The target is an FAD-dependent monooxygenase from Comamonadaceae, possibly a single domain of it.

Target sequence: MRKVLIAGGGIGGLSAALACARAGAEVALFERHAEFSEFGAGIQLSPNVVKILYGWGLQEALAEVAAFPDRLQVRSASSGAVLGSLRLGEAMARRYGSPYLTIHRADLHKLLLAALQQQGAVALNLNRSVINFEQTETDVALQLAQDQTERGDLLVGADGG

Starting minibinder sequence: DDDDVDVTAKPGTITDENGKTTPKLDLEIDFGDYGMDLFMIYPKDDKLYKLIEAIINSFKRKQ

Here is the predicted structure of the unmutated complex.
């Protein structure tokens, strides 16, 4: 079994961890903060993205926290007039096999985290600041705070370069 | 195309604070209104291409 090291515990890191675990890898994820958290406005997920999340087994979890709007409207802040409208819902779901939805970033992050915690081959490590990394001929390593090192087969960076 | 999440994989480099560079594979994953940037570092003796491909394909509709 290949071991994947993941630096970062945001939505990107948790998504990568779930993808790696579903590909049959053992995963160790390292997050610098003392808790997993995410803030921000809601995001809109297109049917193709929702289809991926459904394939990851997240359909019921999404139904509990996501909104499935019938349409999307844009309004003028000054007049309140509708500037544009996009019809969503069942027609979109029939065409693409999955609905269009909106979800808060915190809720998406939380449901990804919950899915990972049910995986037997995933270790989630808080309070672990990644200082540096290393590539050798045969493996990769994360150098962590307090002079600690974790070795694996593949490193995924999820916080940008 | 119209059913796939866009995933772009490009070779690149990452430079540490000491000026040392390491090759990486950059992944840009376009979720519509939300995008992710990931990178991968793997051993110089790269026999991980099947795993890397499987991870990338997890973000795509299967062809």
């Amino acid at each position: 079994m290949r071991k994947v090291l993941i630096a970062g515990g945001g939505i990107g890191g948790l998504s990568a961890a779930l993808a790696c675990a579903r590909a049959g890898a053992e995963v160790a994820l390292f997050e610098r903060h003392a808790e997993f958290s995410e803030f921000g406005a809601g995001i809109q997920l297109s049917p193709n993205v929702v289809k991926i999340l459904y394939g990851w087994g997240l359909q019921e979890a999404l139904a509990e926290v996501a909104a499935f709007p019938d349409r999307l409207q844009v309004r003028s802040a000054s007049s309140g007039a509708v500037l544009g409208s996009l019809r969503l819902g069942e027609a979109m779901a029939r065409r693409y096999g999955s609905p269009y939805l909106t979800i808060h970033r915190a809720d998406l992050h939380k449901l990804l985290l919950a899915a990972l915690q049910q995986q037997g081959a995933v270790a989630l490590n808080l309070n672990r600041s990644v200082i540096n990394f290393e590539q050798t001929e045969t493996d990769v390593a994360l150098q962590l705070a307090q002079d600690q090192t974790e070795r694996g087969d593949l490193l995924v960076g999820a916080d940008g370069g | 195309d119209d059913d796939d999440v866009d995933v772009t994989a490009k070779p690149g480099t990452i430079t540490d604070e000491n000026g040392k560079t390491t090759p990486k594979l950059d992944l840009e994953i376009d979720f519509g209104d939300y995008g992710m940037d990931l990178f991968m570092i793997y051993p110089k003796d790269d026999k991980l291409y099947k795993l890397i491909e499987a991870i990338i394909n997890s973000f795509k509709r299967k062809q």

All structures and changes in binding described here are computed, not measured.

## Trial 1: R61K

R61K is predicted to be neutral. Binder Arg61 lies against target Lys51, placing like charges close together. Lysine leaves that pairing but only grazes target Ile52, so lost packing may offset any relief from repulsion. The starting design remains the incumbent.

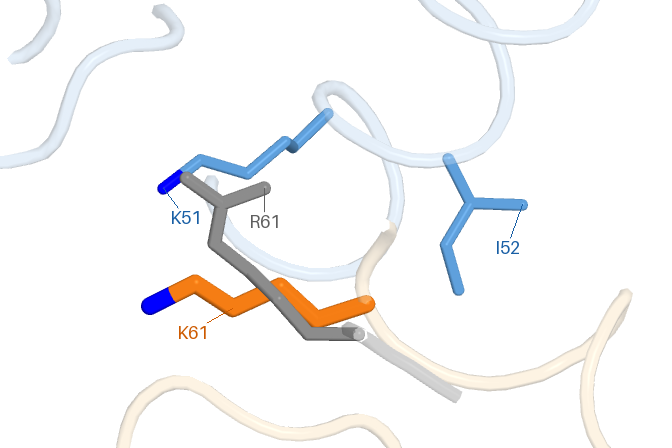
R61K beside target Lys51 and Ile52, with the old side chain gray, the new one orange and target residues blue. Each close-up shows one of several predicted models, with close polar atoms joined by dashes; the text goes by what most predictions agree on, which may be fewer bonds.

## Trial 2: K44R

With K44R, computed binding is essentially unchanged. Arginine keeps this loop residue's contacts with target Gln135 and Glu137 and its backbone hydrogen bond to Thr136. It adds a salt bridge to Glu137, perhaps too exposed to water to matter, and is not retained.

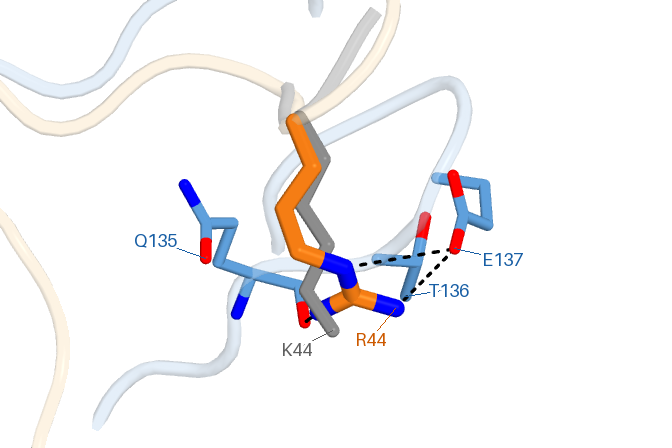
K44R with target Gln135, Thr136 and Glu137.

## Trial 3: L51Y + F59L

L51Y + F59L gives a large predicted loss, and the complex can no longer be modelled reliably. In the incumbent's helix, Leu51 rests against target Arg2, and Phe59 against Ser15, Ala19 and Trp56. Tyrosine may crowd the first site or leucine underfill the second, but their effects cannot be separated.

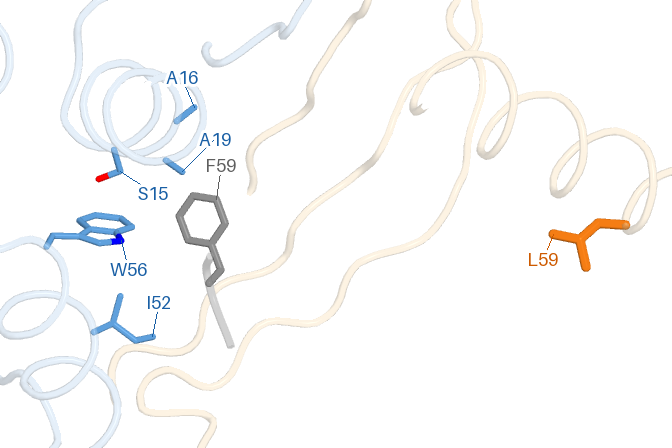
F59L laid onto the incumbent's pose, near target Ser15, Ala19 and Trp56.

## Trial 4: P23R + F39L

Predicted affinity holds steady with P23R + F39L. Arg23 makes a backbone hydrogen bond to target Gln135, which proline only brushed. Leu39 gives up the ring's packing against target Leu155 and Gly157 but preserves the backbone pairing with Gly157. That pairing may matter more than the ring, or the mutations may compensate for each other. Neither is kept.

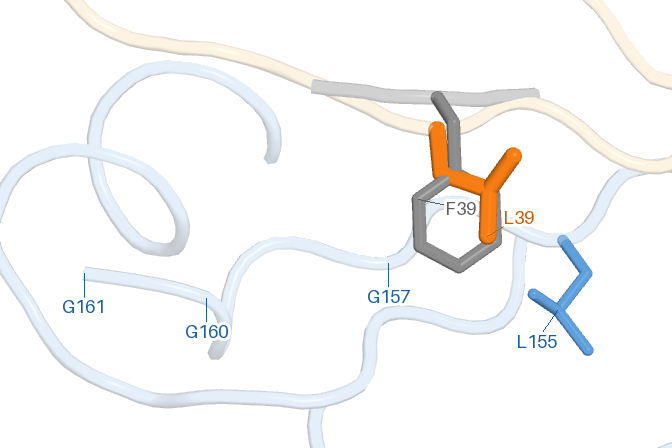
F39L with target Leu155, Gly157, Gly160 and Gly161.

## Trial 5: A54D

A54D leaves computed binding about level. Alanine and aspartate alike make only marginal contact with target Ala23, suggesting that this helix position is peripheral enough to tolerate a charge. The incumbent stands.

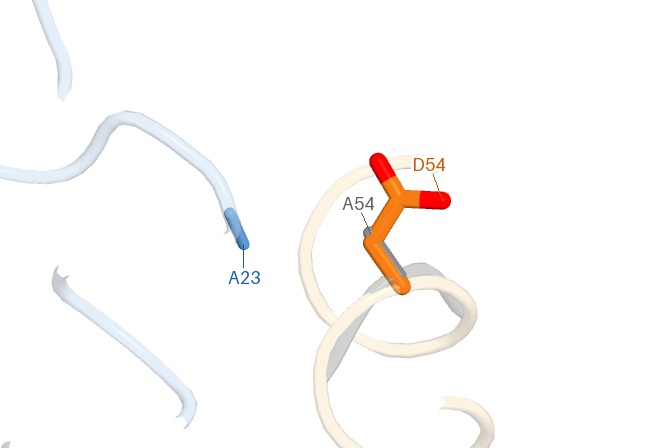
A54D beside target Ala23.

## Trial 6: F39L + P43D

F39L + P43D is predicted to be strongly deleterious, with no dependable binding mode. Since F39L was tolerated in trial 4, suspicion falls on P43D, although it is not tested alone. Binder Pro43 sits against target Thr138 and Asp139; aspartate would remove its backbone constraint and could be repelled by Asp139.

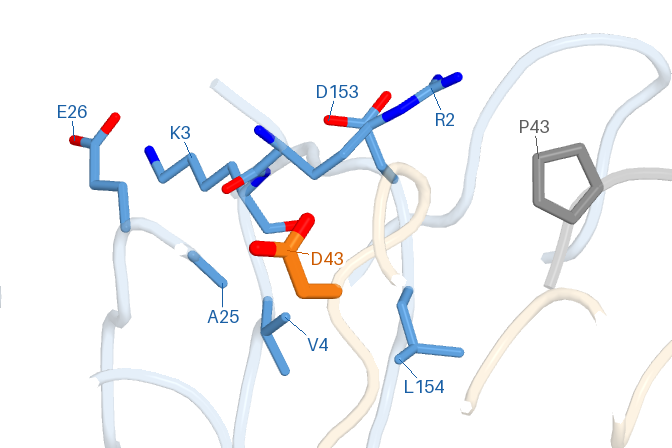
P43D laid onto the incumbent's pose, near target Arg2, Asp153 and Leu154.

## Trial 7: I55L

Predicted affinity falls with I55L. Binder Ile55 contacts target Cys20, and leucine keeps that contact while also reaching Ala16. Binder Leu38 and Leu51 pick up target Val156 and Leu154, respectively. These added contacts do not explain the loss; isoleucine's shape may simply fit the target helix better.

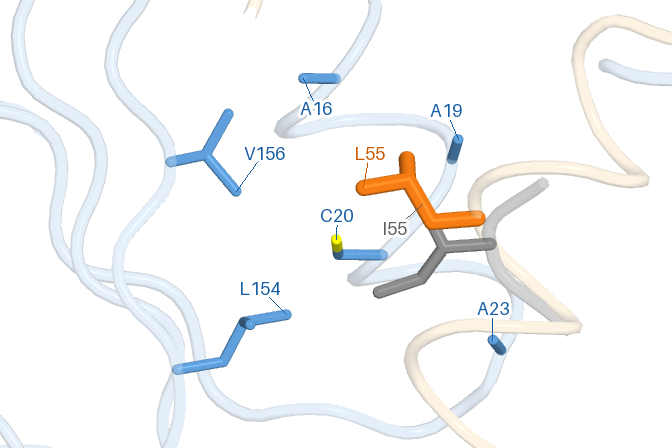
I55L among target Ala16, Ala19, Cys20 and Val156.

## Trial 8: V5W + F59N

Computed binding goes down for V5W + F59N. Binder Val5 nestles against target Asn48, Val49 and Ile52, whereas the bulkier tryptophan only skims Asn48 and Val49. Polar Asn59 makes no lasting contact where phenylalanine covered target Ser15, Ala19 and Trp56. Both sites lose hydrophobic packing, so either could be responsible.

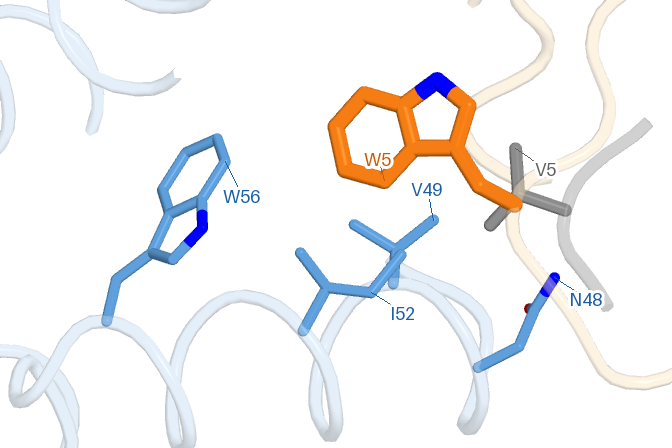
V5W with target Asn48, Val49, Ile52 and Trp56.

## Trial 9: D33V + L51I

D33V + L51I brings a steep predicted loss, and the binder's placement becomes uncertain. In the incumbent, Asp33 adjoins target Gln44 and Leu51 adjoins Arg2. Valine removes a polar group from the loop, while isoleucine moves a branch closer to the helix backbone. Either might disturb the fit.

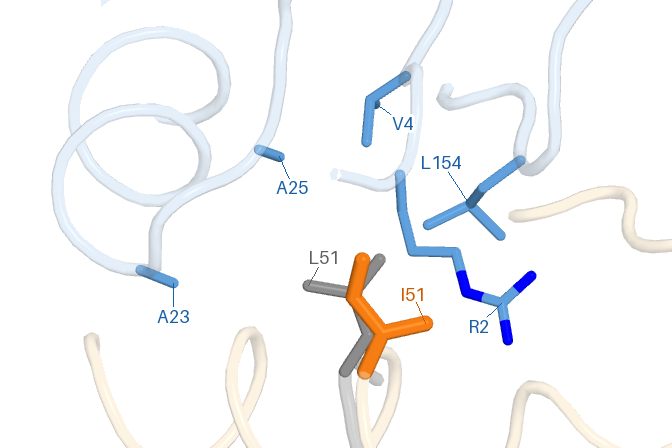
L51I with target Arg2, Val4, Ala25 and Leu154.

## Trial 10: D3E

D3E has no appreciable effect on predicted affinity. Binder Asp3 only fringes target Asn48, Lys51 and Tyr96, and glutamate has no persistent partner. Binder Val5 loses target Asn48 and Val49 while Phe31 gains Leu53, possibly an even exchange. The mutation is not kept.

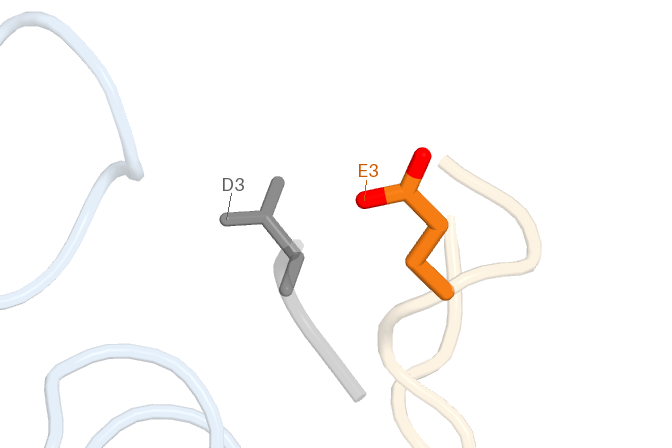
D3E with the old binder laid onto the new pose, and no target residue near enough to draw.

## Trial 11: M36H + K44N

For M36H + K44N, computed binding drops sharply and no trustworthy complex emerges. Binder Met36 lies over target Gly12 and Ser15, a surface that may suit a flexible nonpolar chain better than a polar ring. Asparagine also shortens the residue that reaches target Gln135 and Glu137. The individual contributions are unresolved.

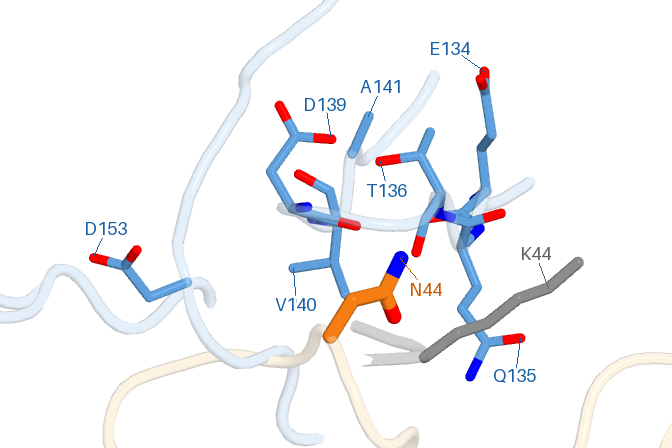
K44N laid onto the incumbent's pose, near target Glu134, Gln135 and Thr136.

## Trial 12: D2H + L51D

D2H + L51D is predicted to be deleterious. Binder position 2 has no stable target contact before or after, while Asp51 stays against target Arg2 and forms a salt bridge with it. That bridge may not repay the cost of putting a charge near target Ala25 and Leu154, though D2H cannot be excluded as a cause.

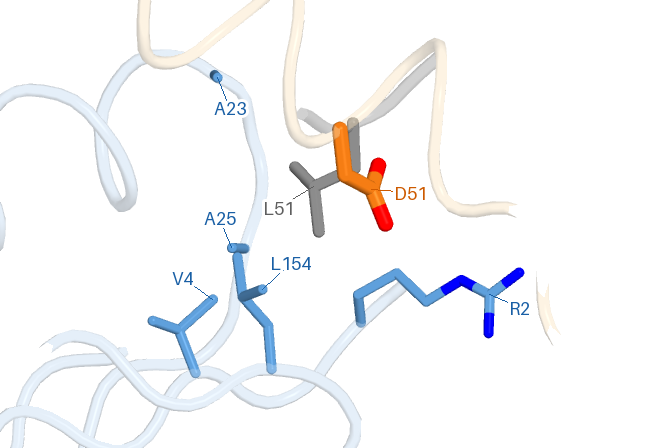
L51D with target Arg2, Val4, Ala25 and Leu154.

## Trial 13: T22Y

T22Y yields a predicted gain and becomes the incumbent. On the binder's second strand, threonine contacted target Phe133 and Gln135; tyrosine lies along Gln135 and Thr136. Binder Phe39 now reaches Phe133 and Leu51 reaches Ala25, while Lys44 loses its contacts with target residues 135 to 137. The broad ring plausibly covers this edge better and helps seat the neighbouring hydrophobic residues.

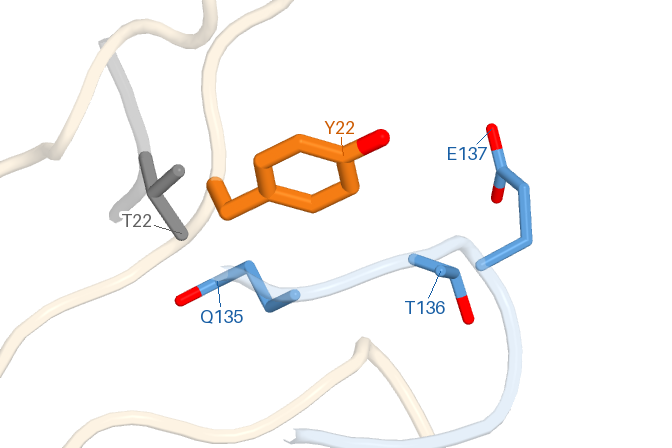
T22Y with target Gln135, Thr136 and Glu137, the old binder laid onto the new pose.

## Trial 14: K47E

On the T22Y background, K47E is predicted to make little difference. Binder Lys47 has a backbone hydrogen bond to target Arg2. Glutamate, despite its complementary charge, scarcely meets Arg2 and forms no salt bridge. The incumbent keeps its lysine.

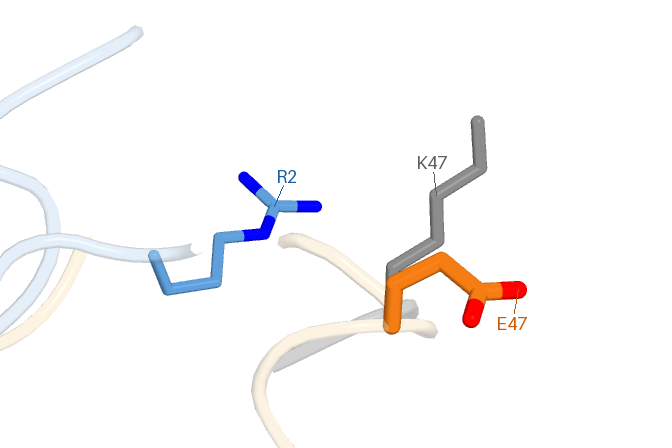
K47E beside target Arg2.

## Trial 15: L38I + L51W

Predicted affinity falls steeply with L38I + L51W. Ile38 retains target Ala158 but trades Gly12 for Val156. Trp51 retains target Arg2 and Ala25 but exchanges Leu154 for Ala23, and binder Ser58 loses target Ala19. The large ring may displace the helix, although the altered strand residue could also contribute.

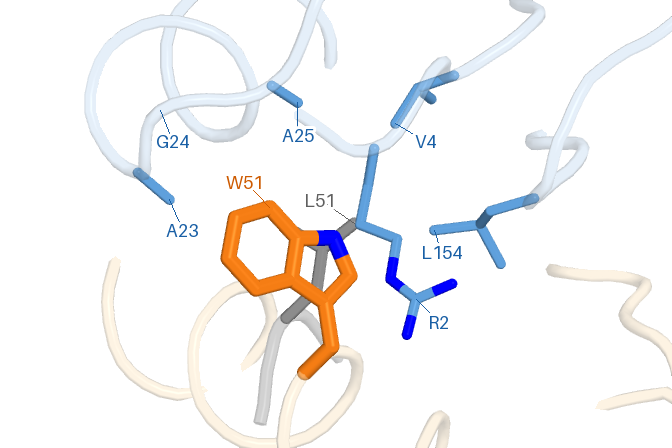
L51W with target Arg2, Ala23, Ala25 and Leu154.

## Trial 16: D4Q + Y42Q

A large predicted loss follows D4Q + Y42Q. Gln4 swaps packing against target Asn48 for a backbone hydrogen bond to it. Gln42 keeps the backbone hydrogen bond to target Gln135 but loses tyrosine's contact with Leu154, and the Phe133 and Ala25 contacts gained in trial 13 disappear. Loss of the ring is a plausible cause, though not an isolated one.

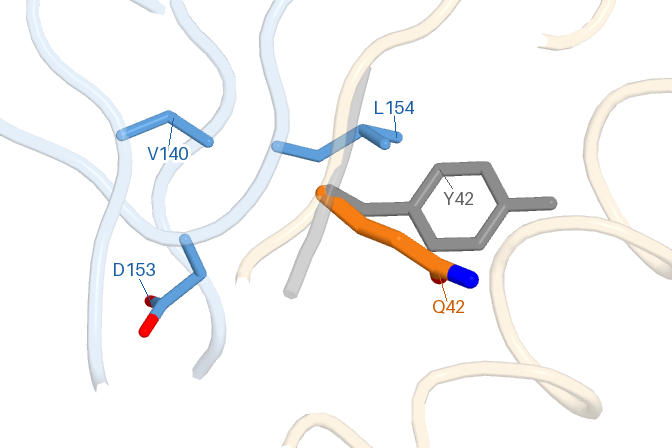
Y42Q with target Val140, Asp153 and Leu154.

## Trial 17: D6E + Y34F

D6E + Y34F is predicted to be beneficial, and both mutations enter the incumbent. Binder position 6 stays clear of the target. In the incumbent's loop, Tyr34 contacted target Ile11, Ile43 and Arg105; phenylalanine keeps Ile43 and turns to Leu45 and Leu108. Binder Asp4 also gains a hydrogen bond to target Ser46. Removing the hydroxyl may let the ring settle among nonpolar residues, but an indirect effect of D6E remains possible.

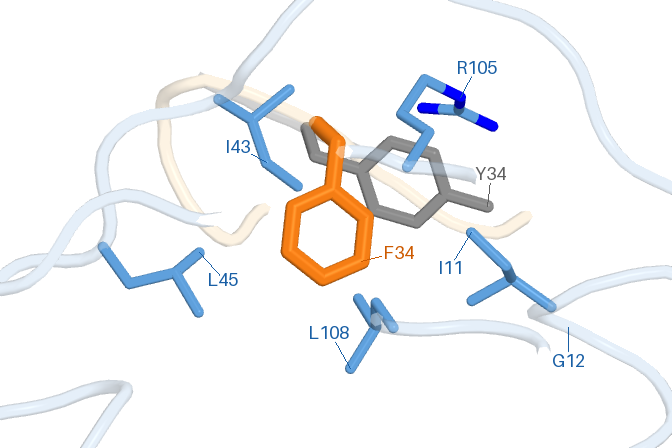
Y34F among target Ile11, Ile43, Leu45, Arg105 and Leu108.

## Final design and target preferences

The best design carries D6E + T22Y + Y34F. Its modelled interface is confident, and its predicted gain over the start is large.

Final sequence: DDDDVEVTAKPGTITDENGKTYPKLDLEIDFGDFGMDLFMIYPKDDKLYKLIEAIINSFKRKQ

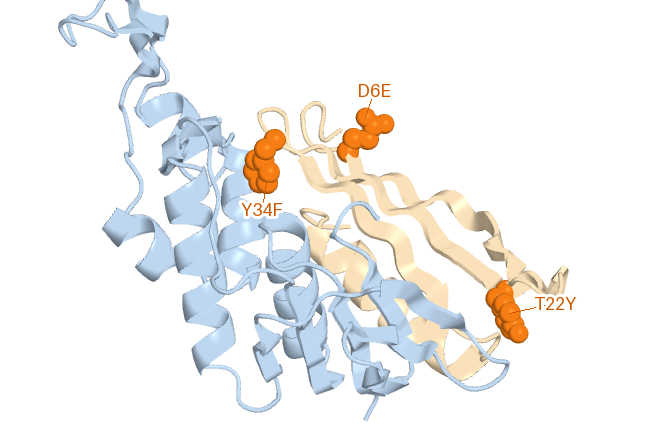
The final complex, with the target pale blue, the binder pale orange and side chains that differ from the start as orange spheres.

The predictions favor a binder strand that pairs with target Leu155 and Gly157 through the backbones of Ile41 and Phe39. Its hydrophobic side chains, including Met36, Leu38, Met40 and Tyr42, cover target Gly12 and the stretch from Leu154 to Ala158, and Pro43 follows at the strand's end. On either side, the favored rings are tyrosine at binder position 22, along target Gln135 and Thr136, and phenylalanine at 34, against Ile43, Leu45 and Leu108.

In the binder helix, the predictions favor keeping Leu51 against target Arg2, Ala25 and Leu154, Ile55 against Cys20, and Phe59 against Ser15 and Trp56. Small, nonpolar Val5 suits target Val49 and Ile52. Even leucine at binder position 55 lowers predicted affinity, and every variant altering Val5, Met36, Leu38, Tyr42, Pro43, Leu51 or Phe59 does so too, although always with a second mutation present. The predictions therefore argue against changing the shape or polarity of these residues to gain a salt bridge or extra bulk. Binder positions 3, 44, 47, 54 and 61 tolerate the charged substitutions tried, without computed benefit.